The binder, an antibody Fv, covered a largely helical face of a phosphopantetheine-binding protein from Actinomyces israelii. Acidic side chains ran across this surface, interspersed with exposed hydrophobic ones.

Target sequence: MKEAEVSELRAHAQKRFDLVGRVTEMLIDGLDLPDDPARVDPDQPLFGRGLELDSLDTLEIVSLIDEEYSVTLEDTPAAFGSINKIVDQLCDRRS

Starting design: VH: QVQLQQSGPGLVKPSQTLSLTCGISGDSVSSSLIAWNWLRQSPSRGLEWLGRTQVGFLPTNDYAVSMKSRITINPDTSRNQFSLQLNSVTPEDTAVYYCARTGLIPGSGGKFAIDVWGRGTLVTVSS VL: QSVLTQPPSASGTPGQRVTISCSGSSSNINLRGFNWYQQVPGKPPKLLIYYGNNRPSGVSDRFSGSKSGTSASLAISGLQSEDEADYYCEARIGSLNAIVFGGGTKLTVL

Backbone model:
Amino acid sequence: MKEAEVSELRAHAQKRFDLVGRVTEMLIDGLDLPDDPARVDPDQPLFGRGLELDSLDTLEIVSLIDEEYSVTLEDTPAAFGSINKIVDQLCDRRS
Amino acid sequence: QVQLQQSGPGLVKPSQTLSLTCGISGDSVSSSLIAWNWLRQSPSRGLEWLGRTQVGFLPTNDYAVSMKSRITINPDTSRNQFSLQLNSVTPEDTAVYYCARTGLIPGSGGKFAIDVWGRGTLVTVSS
Amino acid sequence: QSVLTQPPSASGTPGQRVTISCSGSSSNINLRGFNWYQQVPGKPPKLLIYYGNNRPSGVSDRFSGSKSGTSASLAISGLQSEDEADYYCEARIGSLNAIVFGGGTKLTVL
Repeated sequence: MKEAEVSELRAHAQKRFDLVGRVTEMLIDGLDLPDDPARVDPDQPLFGRGLELDSLDTLEIVSLIDEEYSVTLEDTPAAFGSINKIVDQLCDRRS
Repeated sequence: QVQLQQSGPGLVKPSQTLSLTCGISGDSVSSSLIAWNWLRQSPSRGLEWLGRTQVGFLPTNDYAVSMKSRITINPDTSRNQFSLQLNSVTPEDTAVYYCARTGLIPGSGGKFAIDVWGRGTLVTVSS
Repeated sequence: QSVLTQPPSASGTPGQRVTISCSGSSSNINLRGFNWYQQVPGKPPKLLIYYGNNRPSGVSDRFSGSKSGTSASLAISGLQSEDEADYYCEARIGSLNAIVFGGGTKLTVL
């Protein structure tokens, strides 16, 4: 792998890492969750024994993401599986 | 202006099914950032949430744990309404029943609360 | 044994400040939101405070709220006769996909 390709991959990874951090903080604050944003695993489930979100939290997430990023999240349970699933949509739709 | 119009019988006999309908004007039952609730209020139990339906986004129904075995909430997109059915009623189900909307509060940064209430319907369960 | 406990009544005289408490009954239940509703006799409830301390448009700044942990408080400054009503707190229980109400507080203006 060329040196330029490795550098580009690192820049992309850092950009995503920062976005995951910002989305995590926005959701913890906006949903009034007690969790420490620094301790949230971005792959952990949002529902069930993960963050224990309720059905209204999906509406709040859609509203927060639309307001901040102008992205309409997909109307599927998989789109809300984890913070990383939400961020995948931001990376795909921010073209 | 969103308005909620409730209808249904005011008297129901014990062991029968209580049925109420909430008509919606100024909004759609299938709106994507809205949930539709049924609640009730009585002197002995106060204000009590029964359940809600979310239609326009990730459709789901959620019911109070105490009501799950007896309650059904049904949206009807063609009539722009949603209904409550409560089976096997007893006199303890006598209450004023409300339908209500959970919606985005303007200027709130993504926060939701019950922002529109119907005027209420007294339902008496008696022989 | 309600999840949210409110005093059944409160009172004050015109011009006074009155507070109404709302206490969660279990630290094992994740209570969030904390909304307040005012109910004038013969009318349905009306949203007064949302998410502990926010006022929707059209609600007087005499009403304020706070929350801490599993508890919330409503304050009414400059009490007026039209404030005589029932006041309900409400919170969300994420693990149950449910909301719950306190028992309500009847405010009398003397």

Residues were numbered sequentially along each chain; binder residues are marked heavy or light, and unmarked ones belong to the target. All structures and binding effects came from modelling and scoring the interfaces, and none was measured. Each mutant was compared with the baseline, the best design up to that point.

## Mutant 1

Heavy L58F with light R92N greatly reduced predicted binding. Heavy L58 had rested against T58, D75, T76, P77 and F80, while light R92 had formed salt bridges with D54, D57 and E60. Asparagine lacks that positive charge, but the mutant could not be placed reliably, and neither mutation could be singled out.

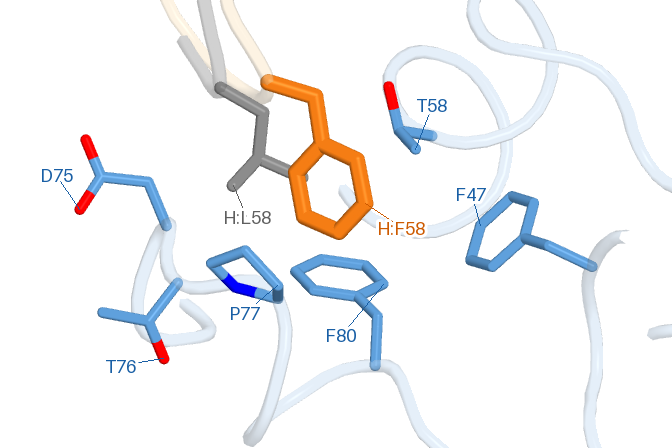
Heavy L58F near target T58, P77 and F80, with the old side chain gray, the new one orange and target residues blue. Here and below, any dashes link polar atoms that lie close in one sampled model; the text follows the consensus of the predictions, so the two can differ.

## Mutant 2

Light R32F produced a large predicted loss. The arginine, in CDR-L1, had paired with D54 and D57 and hydrogen-bonded to the L31 backbone. No dependable pose emerged, but a phenyl ring can supply neither interaction, which probably explained the loss.

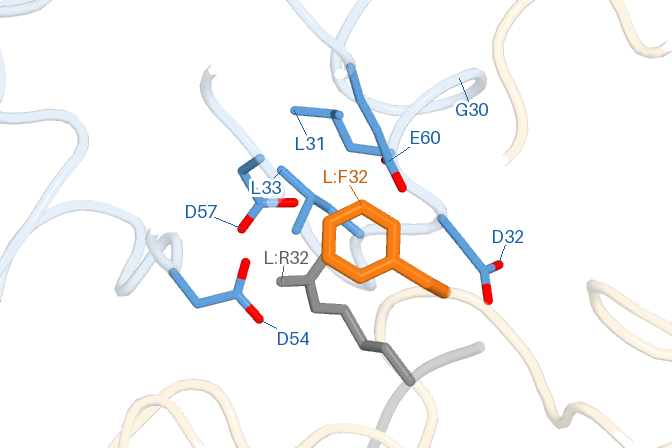
Light R32F, overlaid on the earlier pose, near target L31, D54 and D57.

## Mutant 3

Heavy L33Y with heavy L58S was inferior by the score. The tyrosine left L59 and gained a hydrogen bond to D66. The serine kept the backbone bond to D75 but gave up the leucine's packing, a plausible cost on this partly hydrophobic patch.

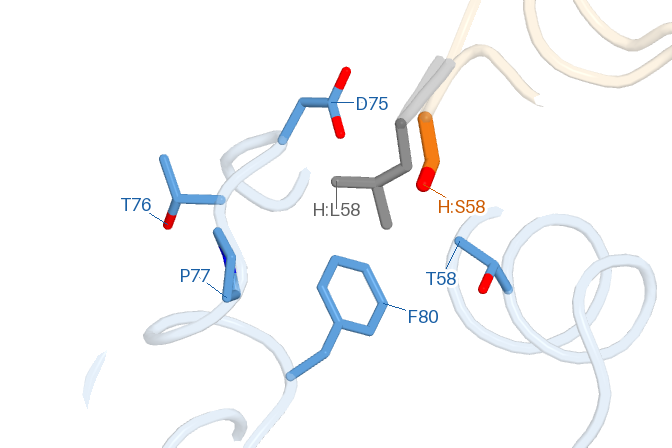
Heavy L58S near target D75, P77 and F80.

## Mutant 4

With heavy Q54L and light R32Q, predicted binding was weaker. The leucine stayed against L59 without the former hydrogen bond to T58. Light Q32 still bonded to the L31 backbone and reached E60, but the salt bridges to D54 and D57 disappeared, suggesting that hydrogen bonds could not replace the charge.

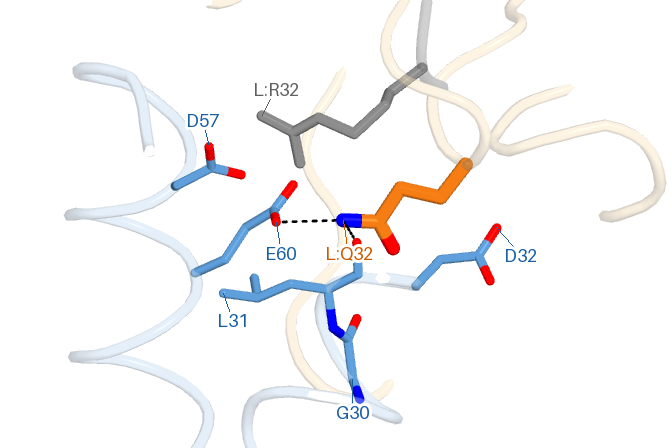
Light R32Q near target L31, D57 and E60, with the old binder overlaid on the new pose.

## Mutant 5

Heavy S32Q and light G94D together reduced predicted binding. Both original residues had only grazed the target, and the glutamine found no stable partner. The aspartate brought negative charge close to D54 and D57, and light R32 lost its bridge to D54, consistent with repulsion.

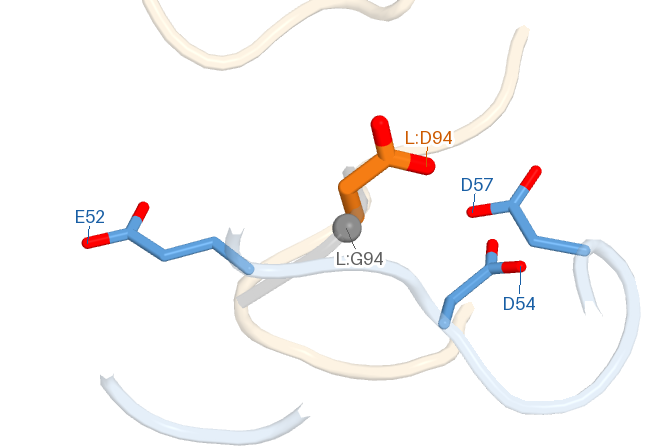
Light G94D near target E52, D54 and D57.

## Mutant 6

Light R32Y with light Y51F was far inferior by the score. The pair removed the arginine's charge and the hydroxyl group available to bond with E60. The binding geometry was uncertain, although the result resembled that of the earlier aromatic replacement of light R32.

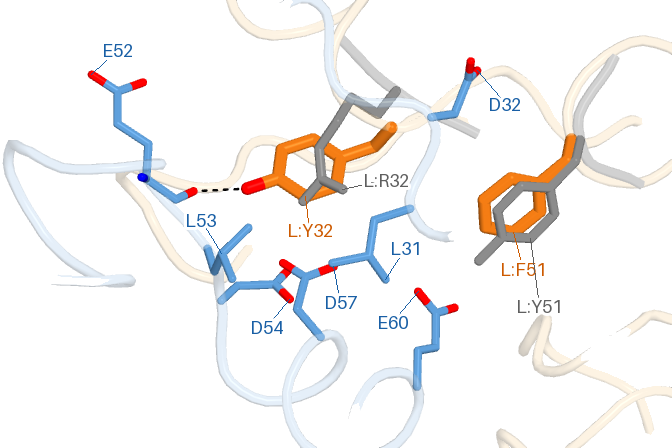
Light R32Y and Y51F near target D54, D57 and E60.

## Mutant 7

Heavy G109R with light G33N improved predicted binding, and both entered the baseline. Each glycine had made only glancing contact. Heavy R109, in CDR-H3, now formed salt bridges with E67 and E68, and light N33 made a backbone hydrogen bond with D32. These additions apparently outweighed a lost bond between heavy K111 and G30, though their shares were unresolved.

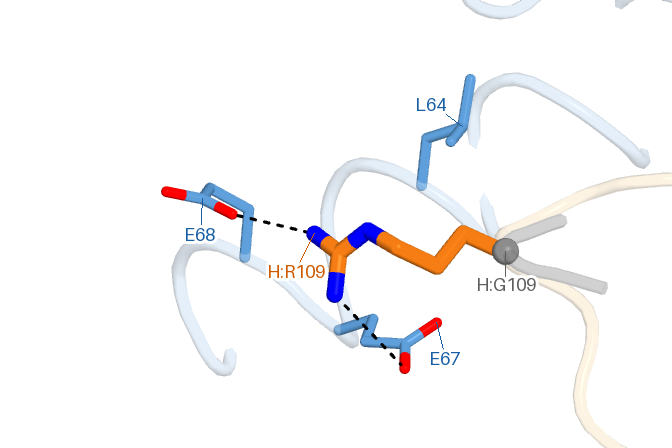
Heavy G109R near target L64, E67 and E68.

## Mutant 8

A large predicted loss followed heavy S108N with light G94Y. The asparagine lost the serine's faint contact with E67. The tyrosine lay against L31 and D32 and bonded to the G30 backbone, but the binder shifted, taking heavy Q54 and heavy F57 off L59. The bulky ring may have forced this move.

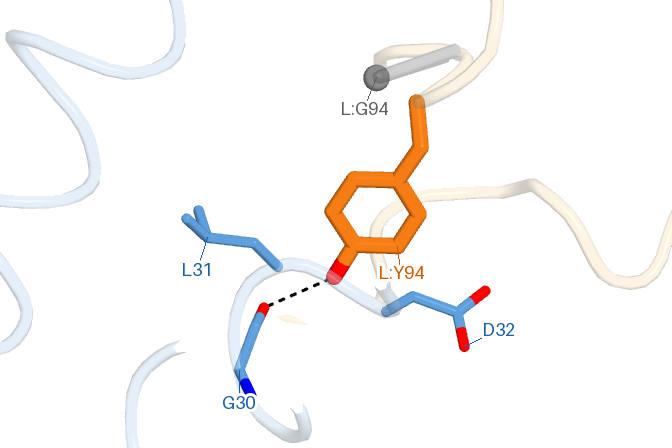
Light G94Y near target G30, L31 and D32, with the old binder overlaid on the new pose.

## Mutant 9

Heavy F57R with heavy F112N left predicted binding essentially unchanged, and the baseline was retained. Both phenylalanines had covered L59. The arginine instead paired with D75 and bonded to the L73 backbone, while the asparagine bonded to E60. The new polar contacts may have offset the lost packing.

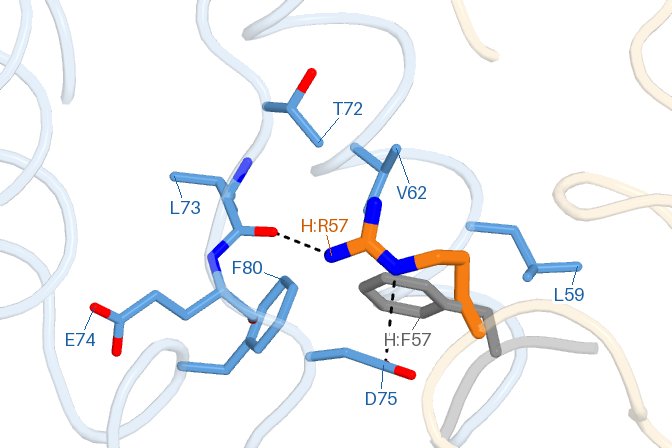
Heavy F57R near target V62, L73 and D75.

## Mutant 10

Predicted binding was much weaker with heavy L58I and light R92K. The isoleucine no longer reached T58 or P77 and lost the backbone bond to D75. The lysine kept the arginine's salt bridges but left L56, while light R32 released D54 and light N97 released S55. Side-chain shape therefore seemed important at one or both positions.

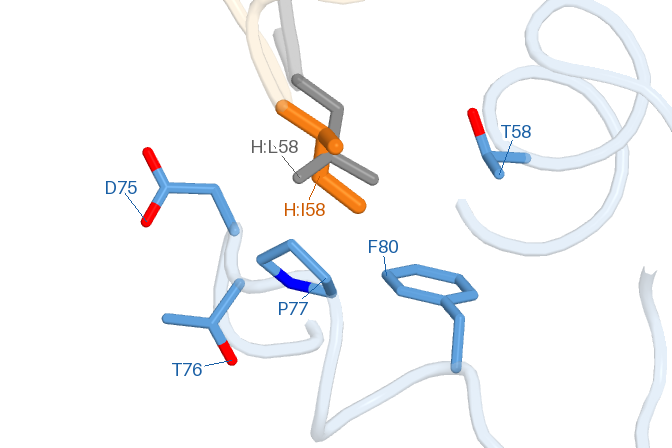
Heavy L58I near target D75, T76 and F80.

## Mutant 11

Heavy Q54I gave a predicted gain and was carried forward. This CDR-H2 position traded its hydrogen bond to T58 for packing against S55, while staying on L59. Nearby, heavy R52 settled against L56 and heavy F57 against T58. A nonpolar side chain apparently suited the site, so the earlier loss with heavy Q54L may have come from the accompanying light R32Q.

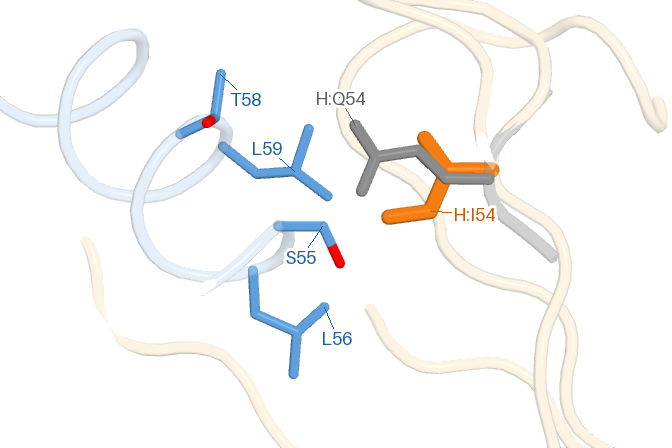
Heavy Q54I near target S55, T58 and L59.

## Mutant 12

Heavy T102V made no appreciable difference to predicted binding and was not kept. The threonine had by then only brushed L56. The similarly sized valine packed against it, but this contact was presumably too minor to matter.

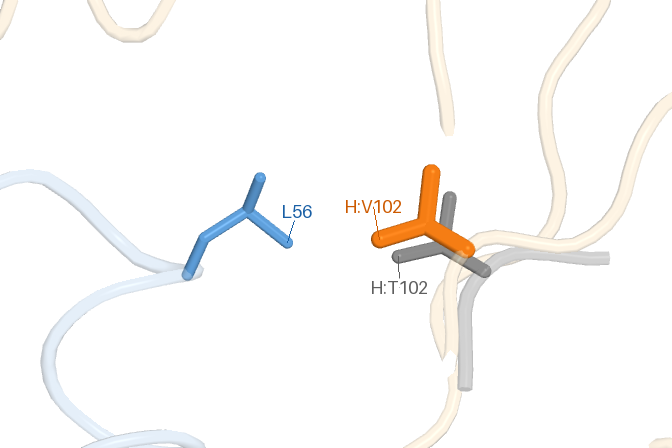
Heavy T102V beside target L56.

## Mutant 13

Heavy L58G combined with light N97D reduced predicted binding. Glycine preserved the backbone bond to D75 but left T58, T76, P77 and F80 without the leucine's packing. The aspartate added a bond to S55, yet put negative charge beside D54, and the links from heavy R52 to S55 and light R32 to D54 were lost. Either mutation could have been responsible.

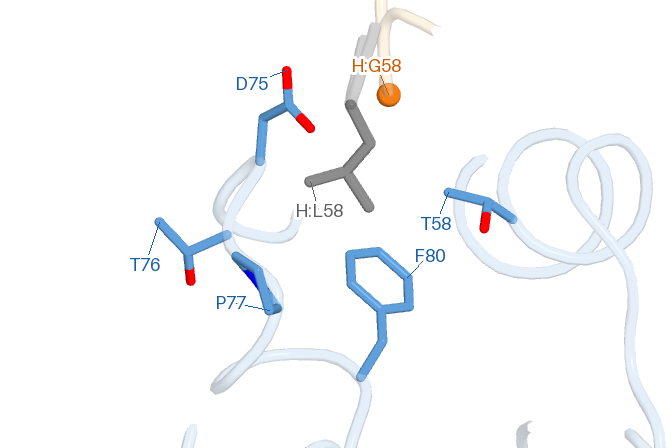
Heavy L58G near target D75, P77 and F80.

## Mutant 14

Heavy F112L with light Y51M was superior by the score and became the baseline. The leucine stayed on L59 and E60, left S63 and added a backbone bond with E60. The methionine lay against G30 and D32, giving up the tyrosine's bond to E60. Heavy K111 now formed a salt bridge with E60 and regained the G30 backbone. The slimmer side chains may jointly have made room for this lysine, compensating for the lost bridge from light R32 to D54.

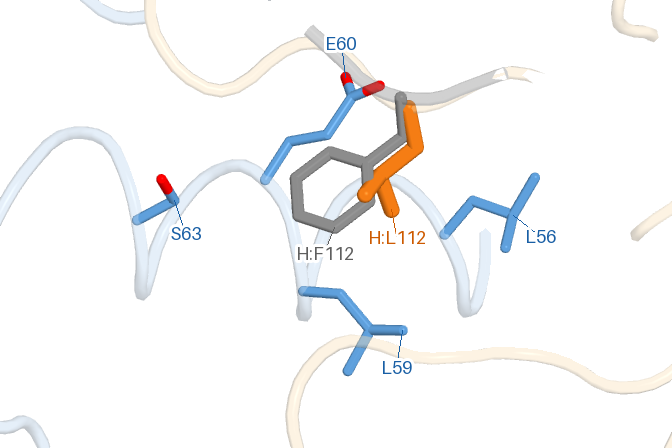
Heavy F112L near target L59, E60 and S63.

## Mutant 15

Heavy F57M with light G94Y brought a predicted loss. The methionine kept L59, V62 and D75 but missed the ring's contacts with T58, E74 and F80, and heavy L58 slipped off P77. The tyrosine touched only P34. Thinner packing was a possible cause, although light G94Y had also appeared in an earlier inferior mutant.

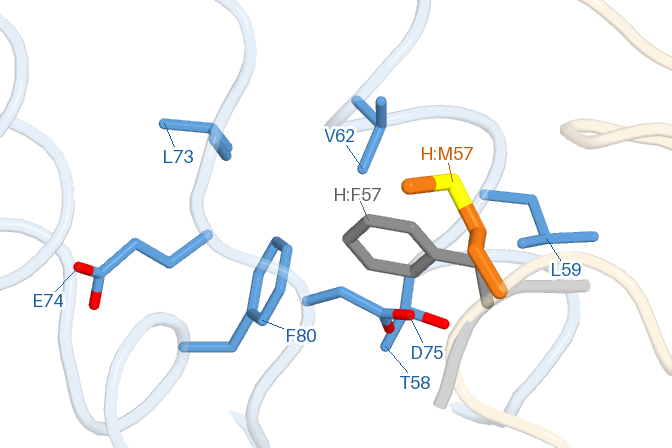
Heavy F57M near target L59, V62 and F80.

## Mutant 16

Heavy I54P and heavy L58A sharply reduced predicted binding. The proline lost its hold on S55 and L59, and the alanine abandoned the patch from D75 to F80. Heavy V55 moved onto the target while heavy F57 left L59, V62 and E74, suggesting that CDR-H2 had rearranged.

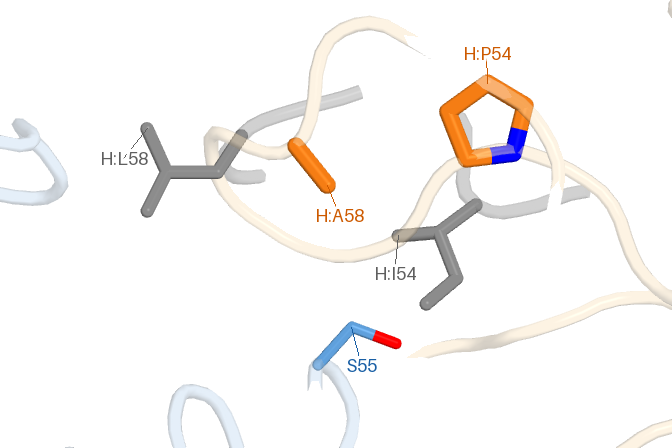
Heavy I54P and L58A near target S55, with the old binder overlaid on the new pose.

## The resulting design

The best design was mutant 14, carrying heavy Q54I, G109R and F112L with light G33N and Y51M. Its interface was modelled with confidence, and its predicted binding was far stronger than at the start.

Final design: VH: QVQLQQSGPGLVKPSQTLSLTCGISGDSVSSSLIAWNWLRQSPSRGLEWLGRTIVGFLPTNDYAVSMKSRITINPDTSRNQFSLQLNSVTPEDTAVYYCARTGLIPGSRGKLAIDVWGRGTLVTVSS VL: QSVLTQPPSASGTPGQRVTISCSGSSSNINLRNFNWYQQVPGKPPKLLIYMGNNRPSGVSDRFSGSKSGTSASLAISGLQSEDEADYYCEARIGSLNAIVFGGGTKLTVL

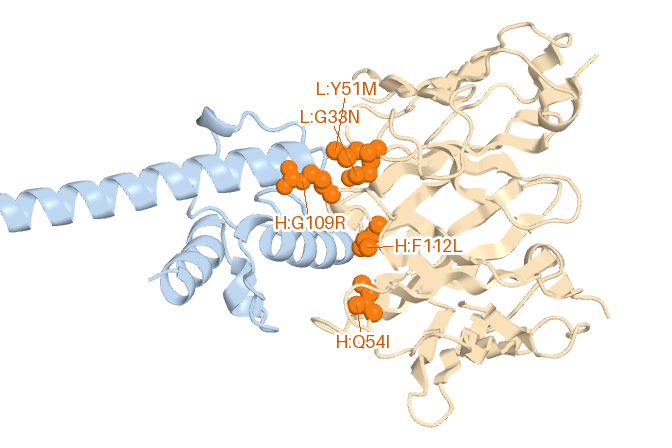
The whole final complex, with the target pale blue, the binder pale orange and side chains differing from the start as orange spheres.

The predictions favored positive charge opposite the target's acids: arginine at light 32 and 92 for the cluster of D54, D57 and E60, heavy K111 at E60, and heavy R109 near E68. Only light R32 was tested alone. Along the adjoining surface from L59 to F80, they favored nonpolar packing by isoleucine at heavy 54, leucine at heavy 58 and 112, and phenylalanine at heavy 57, although polar replacements at heavy 57 and 112 were tolerated together. Light N33 and M51 covered the edge around D32.

The clearest change to avoid was replacing light R32 with an uncharged residue, especially an aromatic one. The predictions also disfavored replacing heavy L58 or light R92, placing acids near D54, and introducing tyrosine at light 94 or proline at heavy 54, though each of these was seen only alongside another mutation.